A minibinder against a Ca-activated chloride channel family protein

The starting design was a helical minibinder of 64 residues, modelled against a Ca-activated chloride channel family protein from Pseudomonadota. It sat with its first helix across a patch made largely of target loops.

Target sequence, possibly one domain of the protein: MASQPIEVTEPEVTVAAPAQVRIGDPIPVTWTGTVSGNDYVTIVPLGTAEGTRESHFRVRDKQEDTLSAPSQTGLYEVRYVLDEGDRTLARTQVEVLAEDAALQSGATLEAPERAAAGSTVEIGWSVAERSADQRITIARADQAIFTWASAVKIEGEGPVSLTLPDDPGAYEIRFLDLTAQDVLARKTIAVE

Starting binder: MTENEMLSVMYDLINEYRQKRDKSGLSEKDKKLLKILKSMFEEFEKKYDSEKAKIIYEEFKKLL

Along that helix, binder Asn4 rested on target Thr179, Ser8 hydrogen-bonded to target Asp133, and Asp12 formed a salt bridge with target Arg135. Binder Tyr11, Asn15, Arg18 and Gln19 followed the target's Phe146 to Trp148 stretch, while binder Lys52 and Ile55 met target Gln181.

All structures here were computed rather than measured, as was every verdict on whether a mutation strengthened, weakened or maintained binding. Each candidate was made from the template, the best design so far, and replaced it only if predicted binding improved.

1. The first candidate carried valine in place of Leu7 and arginine in place of Asn15. Leu7 had grazed target Leu178, Thr179 and Gln181, while Asn15 had hydrogen-bonded to the backbone of target Phe146 and Trp148. Predicted binding was greatly reduced. No reliable pose emerged. Arginine may have been too long for a site so near the target backbone, though the valine could also have contributed.

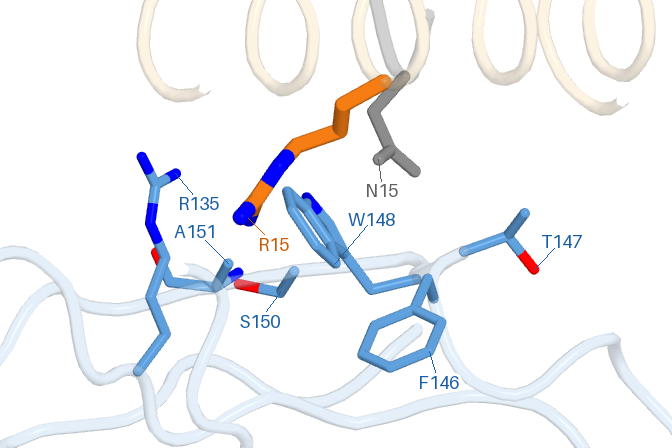
Arginine in place of Asn15 is overlaid on the template's pose near target Arg135, Phe146 and Trp148, with the old side chain gray, the new one orange and target residues blue. Dashes in these pictures mark polar contacts in a single prediction; the text counts only contacts that most of the models share.

2. Next came glutamate in place of Asn15, the residue that lay against target Trp148 and bonded to that loop's backbone. This was predicted to be deleterious, and the binder could not be placed with confidence. Asparagine's amide can both donate and accept hydrogen bonds, whereas the longer, charged glutamate only accepts, so it probably could not satisfy the same backbone groups.

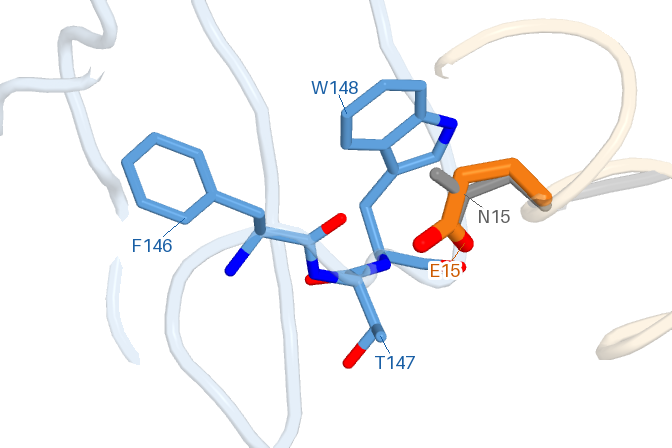
Glutamate in place of Asn15 is shown on the template's pose beside target Phe146, Thr147 and Trp148.

3. This candidate had asparagine in place of Tyr11, which had packed against target Phe146 and Leu178 and hydrogen-bonded to Gln181. The mutation was predicted to be neutral and was not kept. The binder adopted a different pose, with Asn11 bonding to the backbone of target Phe146 and Trp148 and touching Thr147 and Trp148. It had apparently assumed the role of Asn15, which may have offset the loss of the ring.

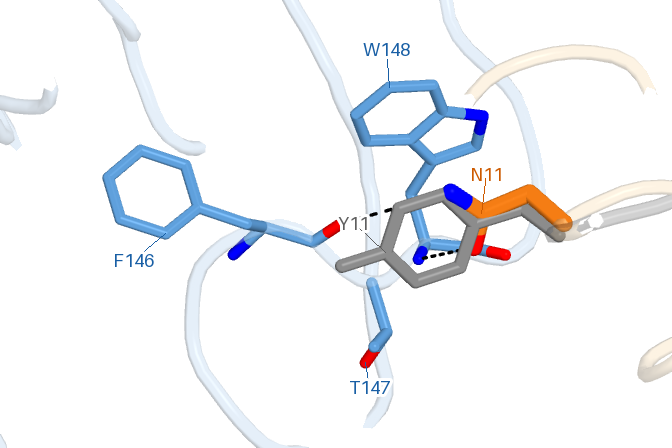
Asparagine in place of Tyr11 appears with target Phe146, Thr147 and Trp148, the old binder overlaid on the new pose.

4. Two mutations came together, asparagine in place of Asp12 and lysine in place of Arg18. Asp12 had paired with target Arg135, and Arg18 had leaned on target Gln143 and Thr147. The pair was expected to hurt badly, and it gave no dependable pose. Neutral asparagine cannot form a salt bridge, which offered a plausible explanation, but neither mutation was tested alone.

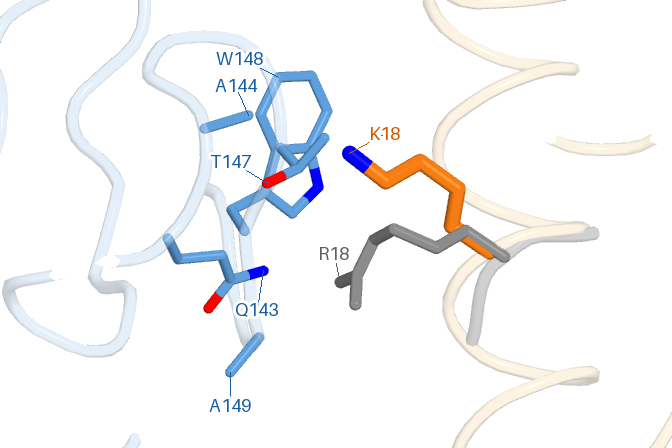
Lysine in place of Arg18 is set on the template's pose near target Gln143, Ala144 and Thr147.

5. In a binder loop, leucine went in place of Lys52, which had hydrogen-bonded to the backbone of target Thr179, lain against Gln181 and bonded to it through its own backbone. Predicted binding was reduced, and the docking became uncertain. Leucine has no polar tip, so the link to Thr179 was probably lost.

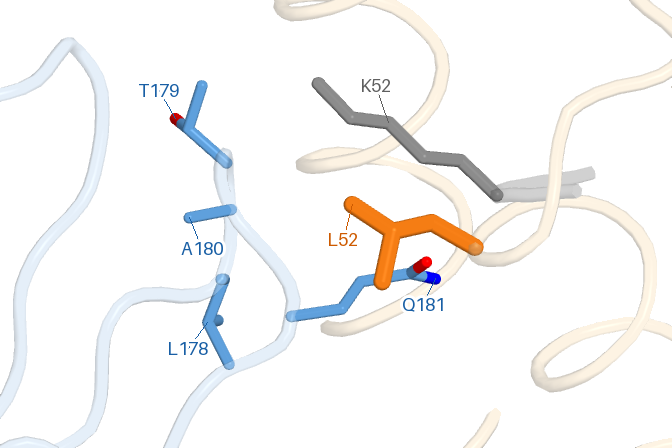
Leucine in place of Lys52 is drawn on the template's pose with target Leu178 through Gln181.

6. Alanine in place of Tyr11 removed the ring that had met target Phe146 and Leu178, along with the hydroxyl near Gln181. It was predicted to be deleterious. No convincing pose remained, presumably because a methyl group could neither cover that hydrophobic patch nor offer the alternative hydrogen bonds that asparagine had.

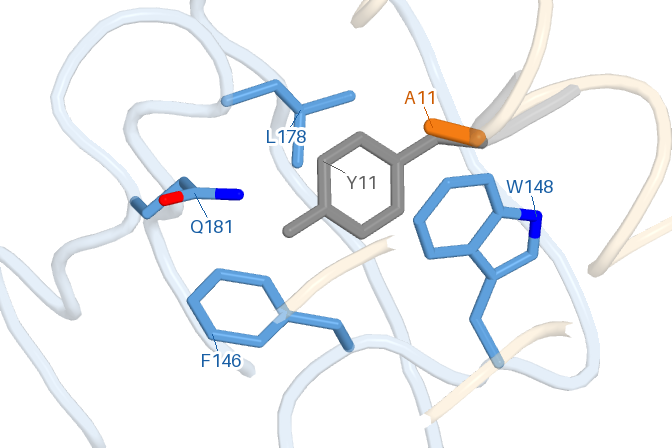
Alanine in place of Tyr11 is shown on the template's pose among target Phe146, Trp148, Leu178 and Gln181.

7. On the third helix, serine went in place of Ile56, which had only brushed target Gln181. Predicted binding was essentially unchanged, and the template stayed. Ser56 made no lasting contact, and the pose shifted. Binder Asn4 and Leu7 now met target Gln181, and binder Glu59 met Ala144. Meanwhile, binder Tyr11 lost its Leu178 packing and Gln181 hydrogen bond, and Gln19 lost its bond to target Trp148. Gains and losses seemed to cancel.

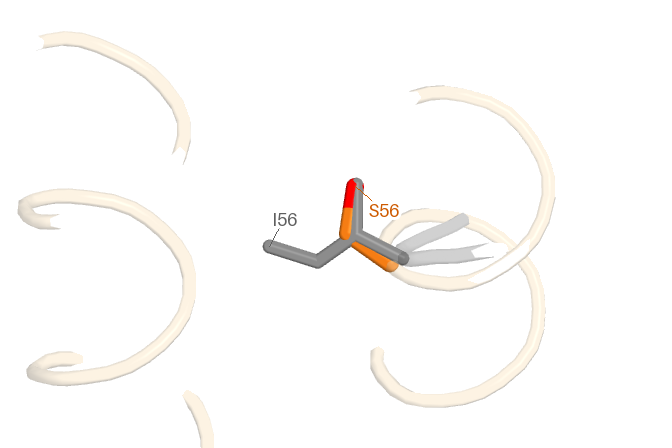
Serine in place of Ile56 is shown with the old binder overlaid on the new pose and no target residue near enough to draw.

8. This candidate put glutamine in place of both Ser8 and Lys52. Ser8 had hydrogen-bonded to target Asp133, and Lys52 to target Thr179 and Gln181. The combination was expected to hurt, and its placement was unresolved. Glutamine can form hydrogen bonds too, so its reach may have been unsuitable at either site or both.

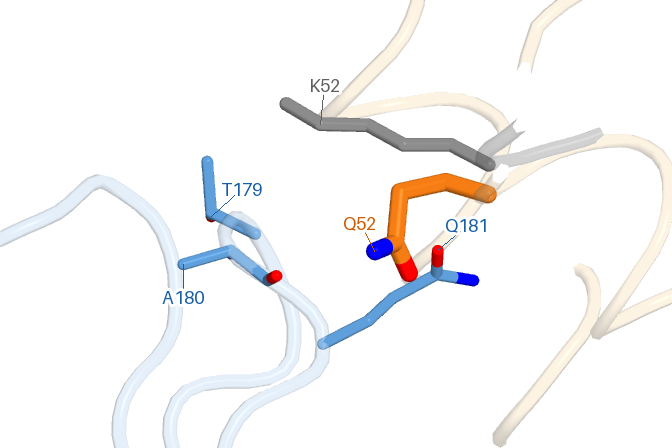
Glutamine in place of Lys52 is overlaid on the template's pose beside target Thr179, Ala180 and Gln181.

9. Phenylalanine then went in place of both Asn15 and Lys52, the former bonded to the target backbone at Phe146 and Trp148, the latter at Thr179. Predicted binding fell sharply, with no trustworthy pose. These rings could not reproduce the side-chain hydrogen bonds, a likely cause, although the loss could not be apportioned between them.

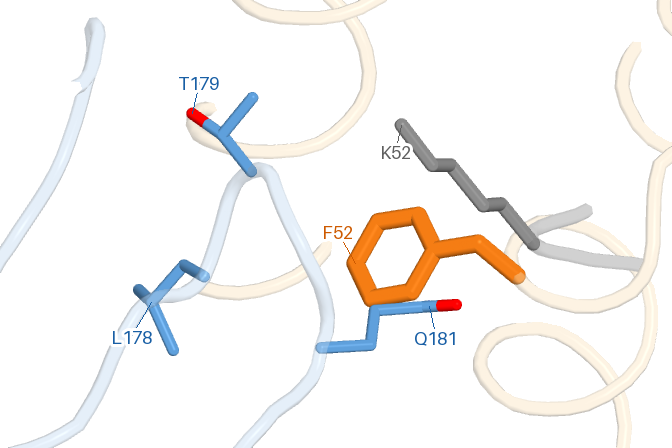
Phenylalanine in place of Lys52 appears on the template's pose near target Leu178, Thr179 and Gln181.

10. Lysine in place of Ile56 changed a residue at the fringe of target Gln181. This was predicted to be deleterious, and no pose was well supported. Since serine had been tolerated, the added length or charge seemed a likelier cause than the missing isoleucine, but the contacts did not settle it.

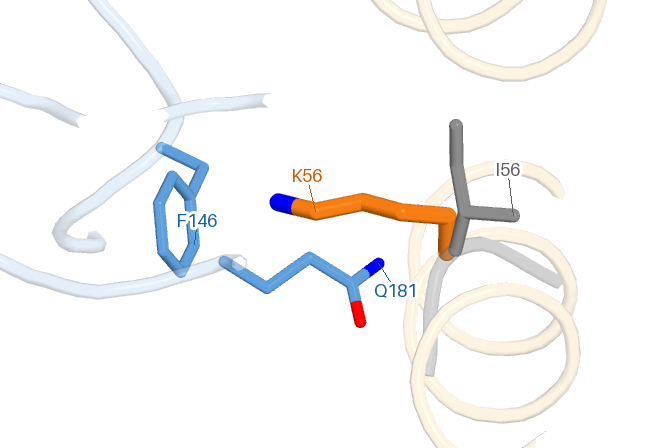
Lysine in place of Ile56 is set on the template's pose with target Phe146 and Gln181.

11. Arginine went in place of Tyr11, the binder's ring against target Phe146 and Leu178 and a hydrogen-bond partner of Gln181. It was expected to hurt severely. The binder found no reliable placement, perhaps because a flexible, charged side chain is costly to bury against hydrophobic residues.

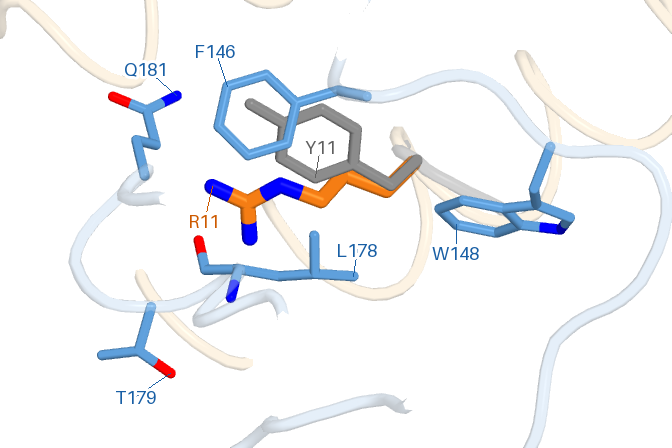
Arginine in place of Tyr11 is drawn on the template's pose with target Phe146, Trp148, Leu178 and Gln181.

12. Leucine in place of Tyr11 offered an aliphatic side chain to the same target patch of Phe146, Leu178 and Gln181. Predicted binding was greatly reduced, and the pose was uncertain. Hydrophobicity alone was apparently insufficient: branched leucine lacked both tyrosine's flat, hydroxyl-tipped ring and the amide that asparagine had used in its different pose.

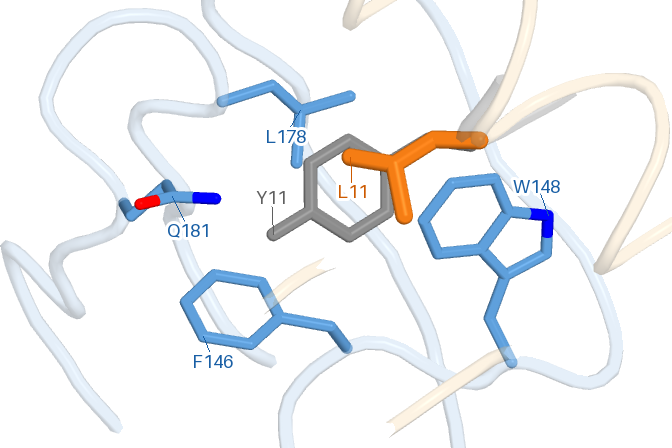
Leucine in place of Tyr11 is overlaid on the template's pose among target Phe146, Trp148, Leu178 and Gln181.

13. This candidate combined histidine in place of Asn15 with valine in place of Gln19. Both original amides had bonded to the backbone of target Trp148, and Asn15 also to that of Phe146. The pair was predicted to be deleterious and yielded no clear pose. Histidine's geometry differs from an amide's and valine's side chain cannot hydrogen-bond, so either could have been responsible.

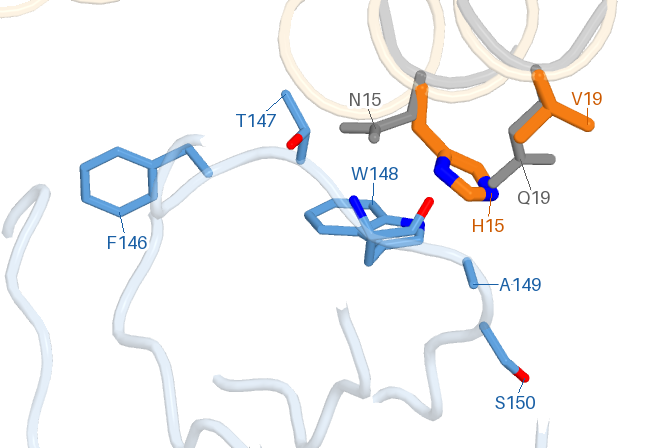
Histidine in place of Asn15 and valine in place of Gln19 are shown on the template's pose along target Phe146 through Ser150.

14. Tyrosine went in place of Asn15, again at the backbone of target Phe146 and Trp148. It was predicted to be strongly deleterious, leaving no credible pose. Together with the other replacements here, this suggested a site suited to a small, neutral amide, with little room for anything larger.

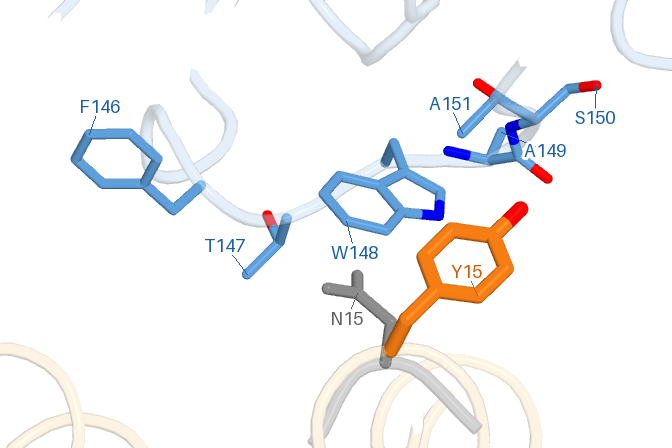
Tyrosine in place of Asn15 appears on the template's pose beside target Phe146 through Ala151.

15. Asparagine in place of Gln19 shortened a side chain that had bonded to the backbone of target Trp148. Predicted binding was improved, and this candidate became the template. Asn19 kept that bond and also reached the backbone of target Ala149. With one methylene fewer, the amide was probably better positioned and had less flexibility to lose on binding.

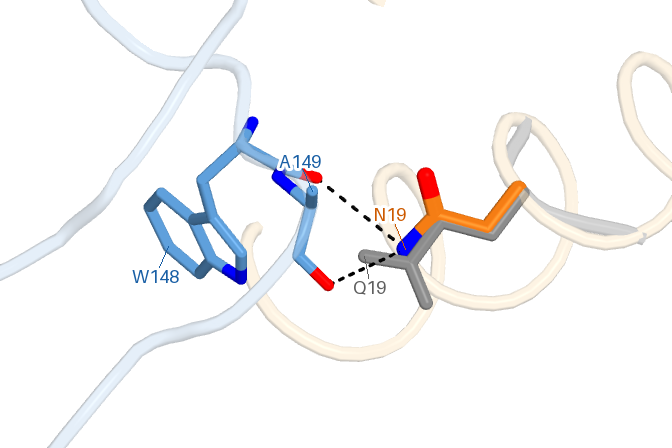
Asparagine in place of Gln19 is shown with target Trp148 and Ala149, the old binder overlaid on the new pose.

16. Glutamate went in place of Ser24, a first-helix residue with no persistent target contact. The mutation was predicted to be neutral, so the template retained serine. Glu24 did not engage the target either, which probably explained the indifference.

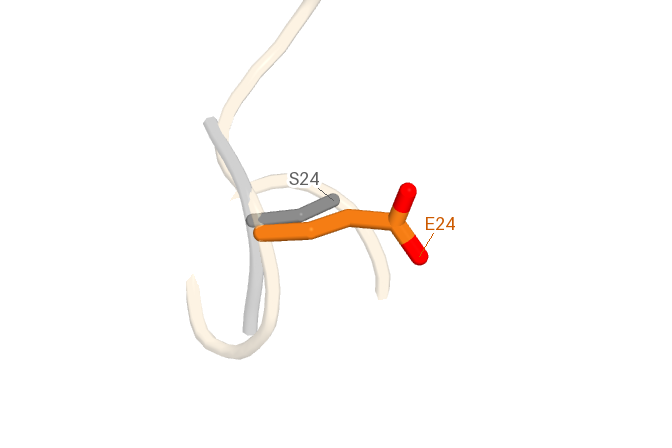
Glutamate in place of Ser24 is shown with no target residue close enough to draw.

17. Leucine went in place of Arg18, which in this template rested on target Thr147. It was expected to help, and it joined Asn19 in the template. The pose shifted, with Leu18 still against Thr147. A compact hydrophobic side chain may have suited threonine's methyl group better than a long, charged one, though its contact partner was the same.

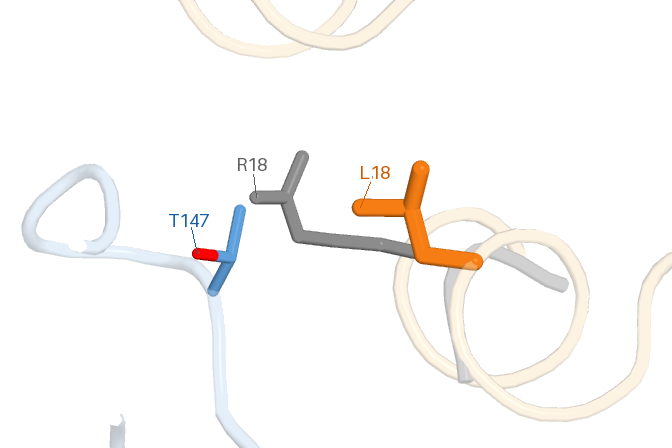
Leucine in place of Arg18 is drawn beside target Thr147, the old binder overlaid on the new pose.

18. This candidate paired glutamate in place of Ser24 with serine in place of Ala53, on the third helix. Neither old residue had steadily touched the target. The pair was predicted to be beneficial and was kept. The new residues made no steady contact either, but binder Asn19 regained its bond to the Ala149 backbone, absent from the preceding template, while binder Ile55 met target Phe146 and binder Glu59 met target Thr147. The effect was presumably indirect. Glu24 had been neutral on an earlier template and Ser53 was never tried alone, so neither could take the credit.

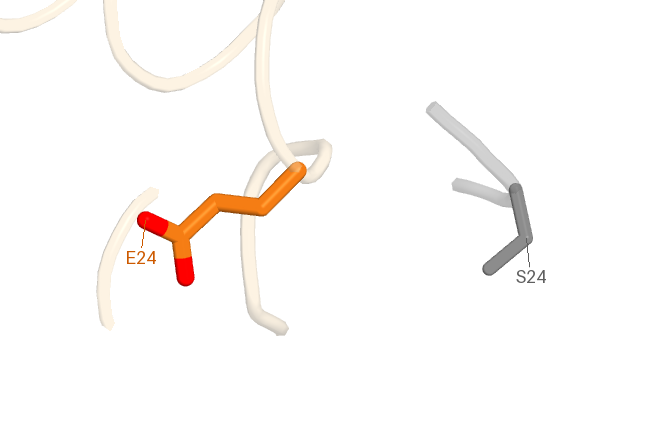
Glutamate in place of Ser24 appears with the old binder overlaid on the new pose and no target residue within drawing range.

That last candidate was the best overall, carrying Leu18, Asn19, Glu24 and Ser53. Its predicted binding was greatly improved over the start, and its interface was modelled with confidence.

Final binder: MTENEMLSVMYDLINEYLNKRDKEGLSEKDKKLLKILKSMFEEFEKKYDSEKSKIIYEEFKKLL

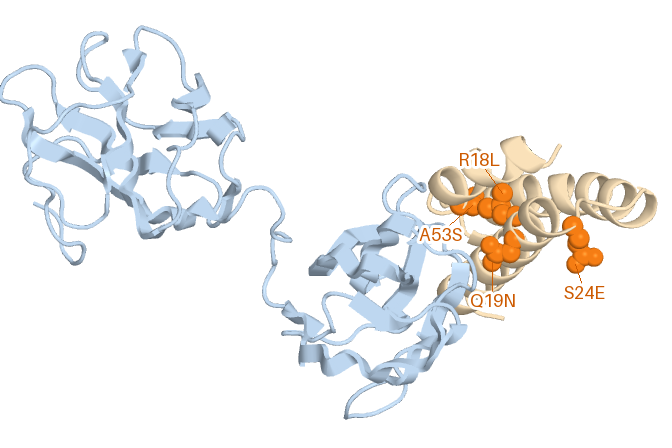
The whole final complex is shown with the target pale blue, the binder pale orange and the side chains that differ from the start as orange spheres.

The predictions favored a binder that presented short, neutral amides to the target backbone from Phe146 to Ala149, with asparagine at binder positions 15 and 19. They favored tyrosine at 11, covering target Phe146, Trp148 and Leu178 and bonding to Gln181; asparagine matched it only in a different pose. Leucine suited position 18, against target Thr147, and lysine suited 52, beside target Thr179 and Gln181, with binder Ile55 and Glu59 adding packing. Binder Ser8 and Asp12 kept their polar links to target Asp133 and Arg135, although their importance was never isolated. The predictions disfavored bulky or charged residues at 15, alanine, leucine or arginine at 11, leucine at 52 and lysine at 56.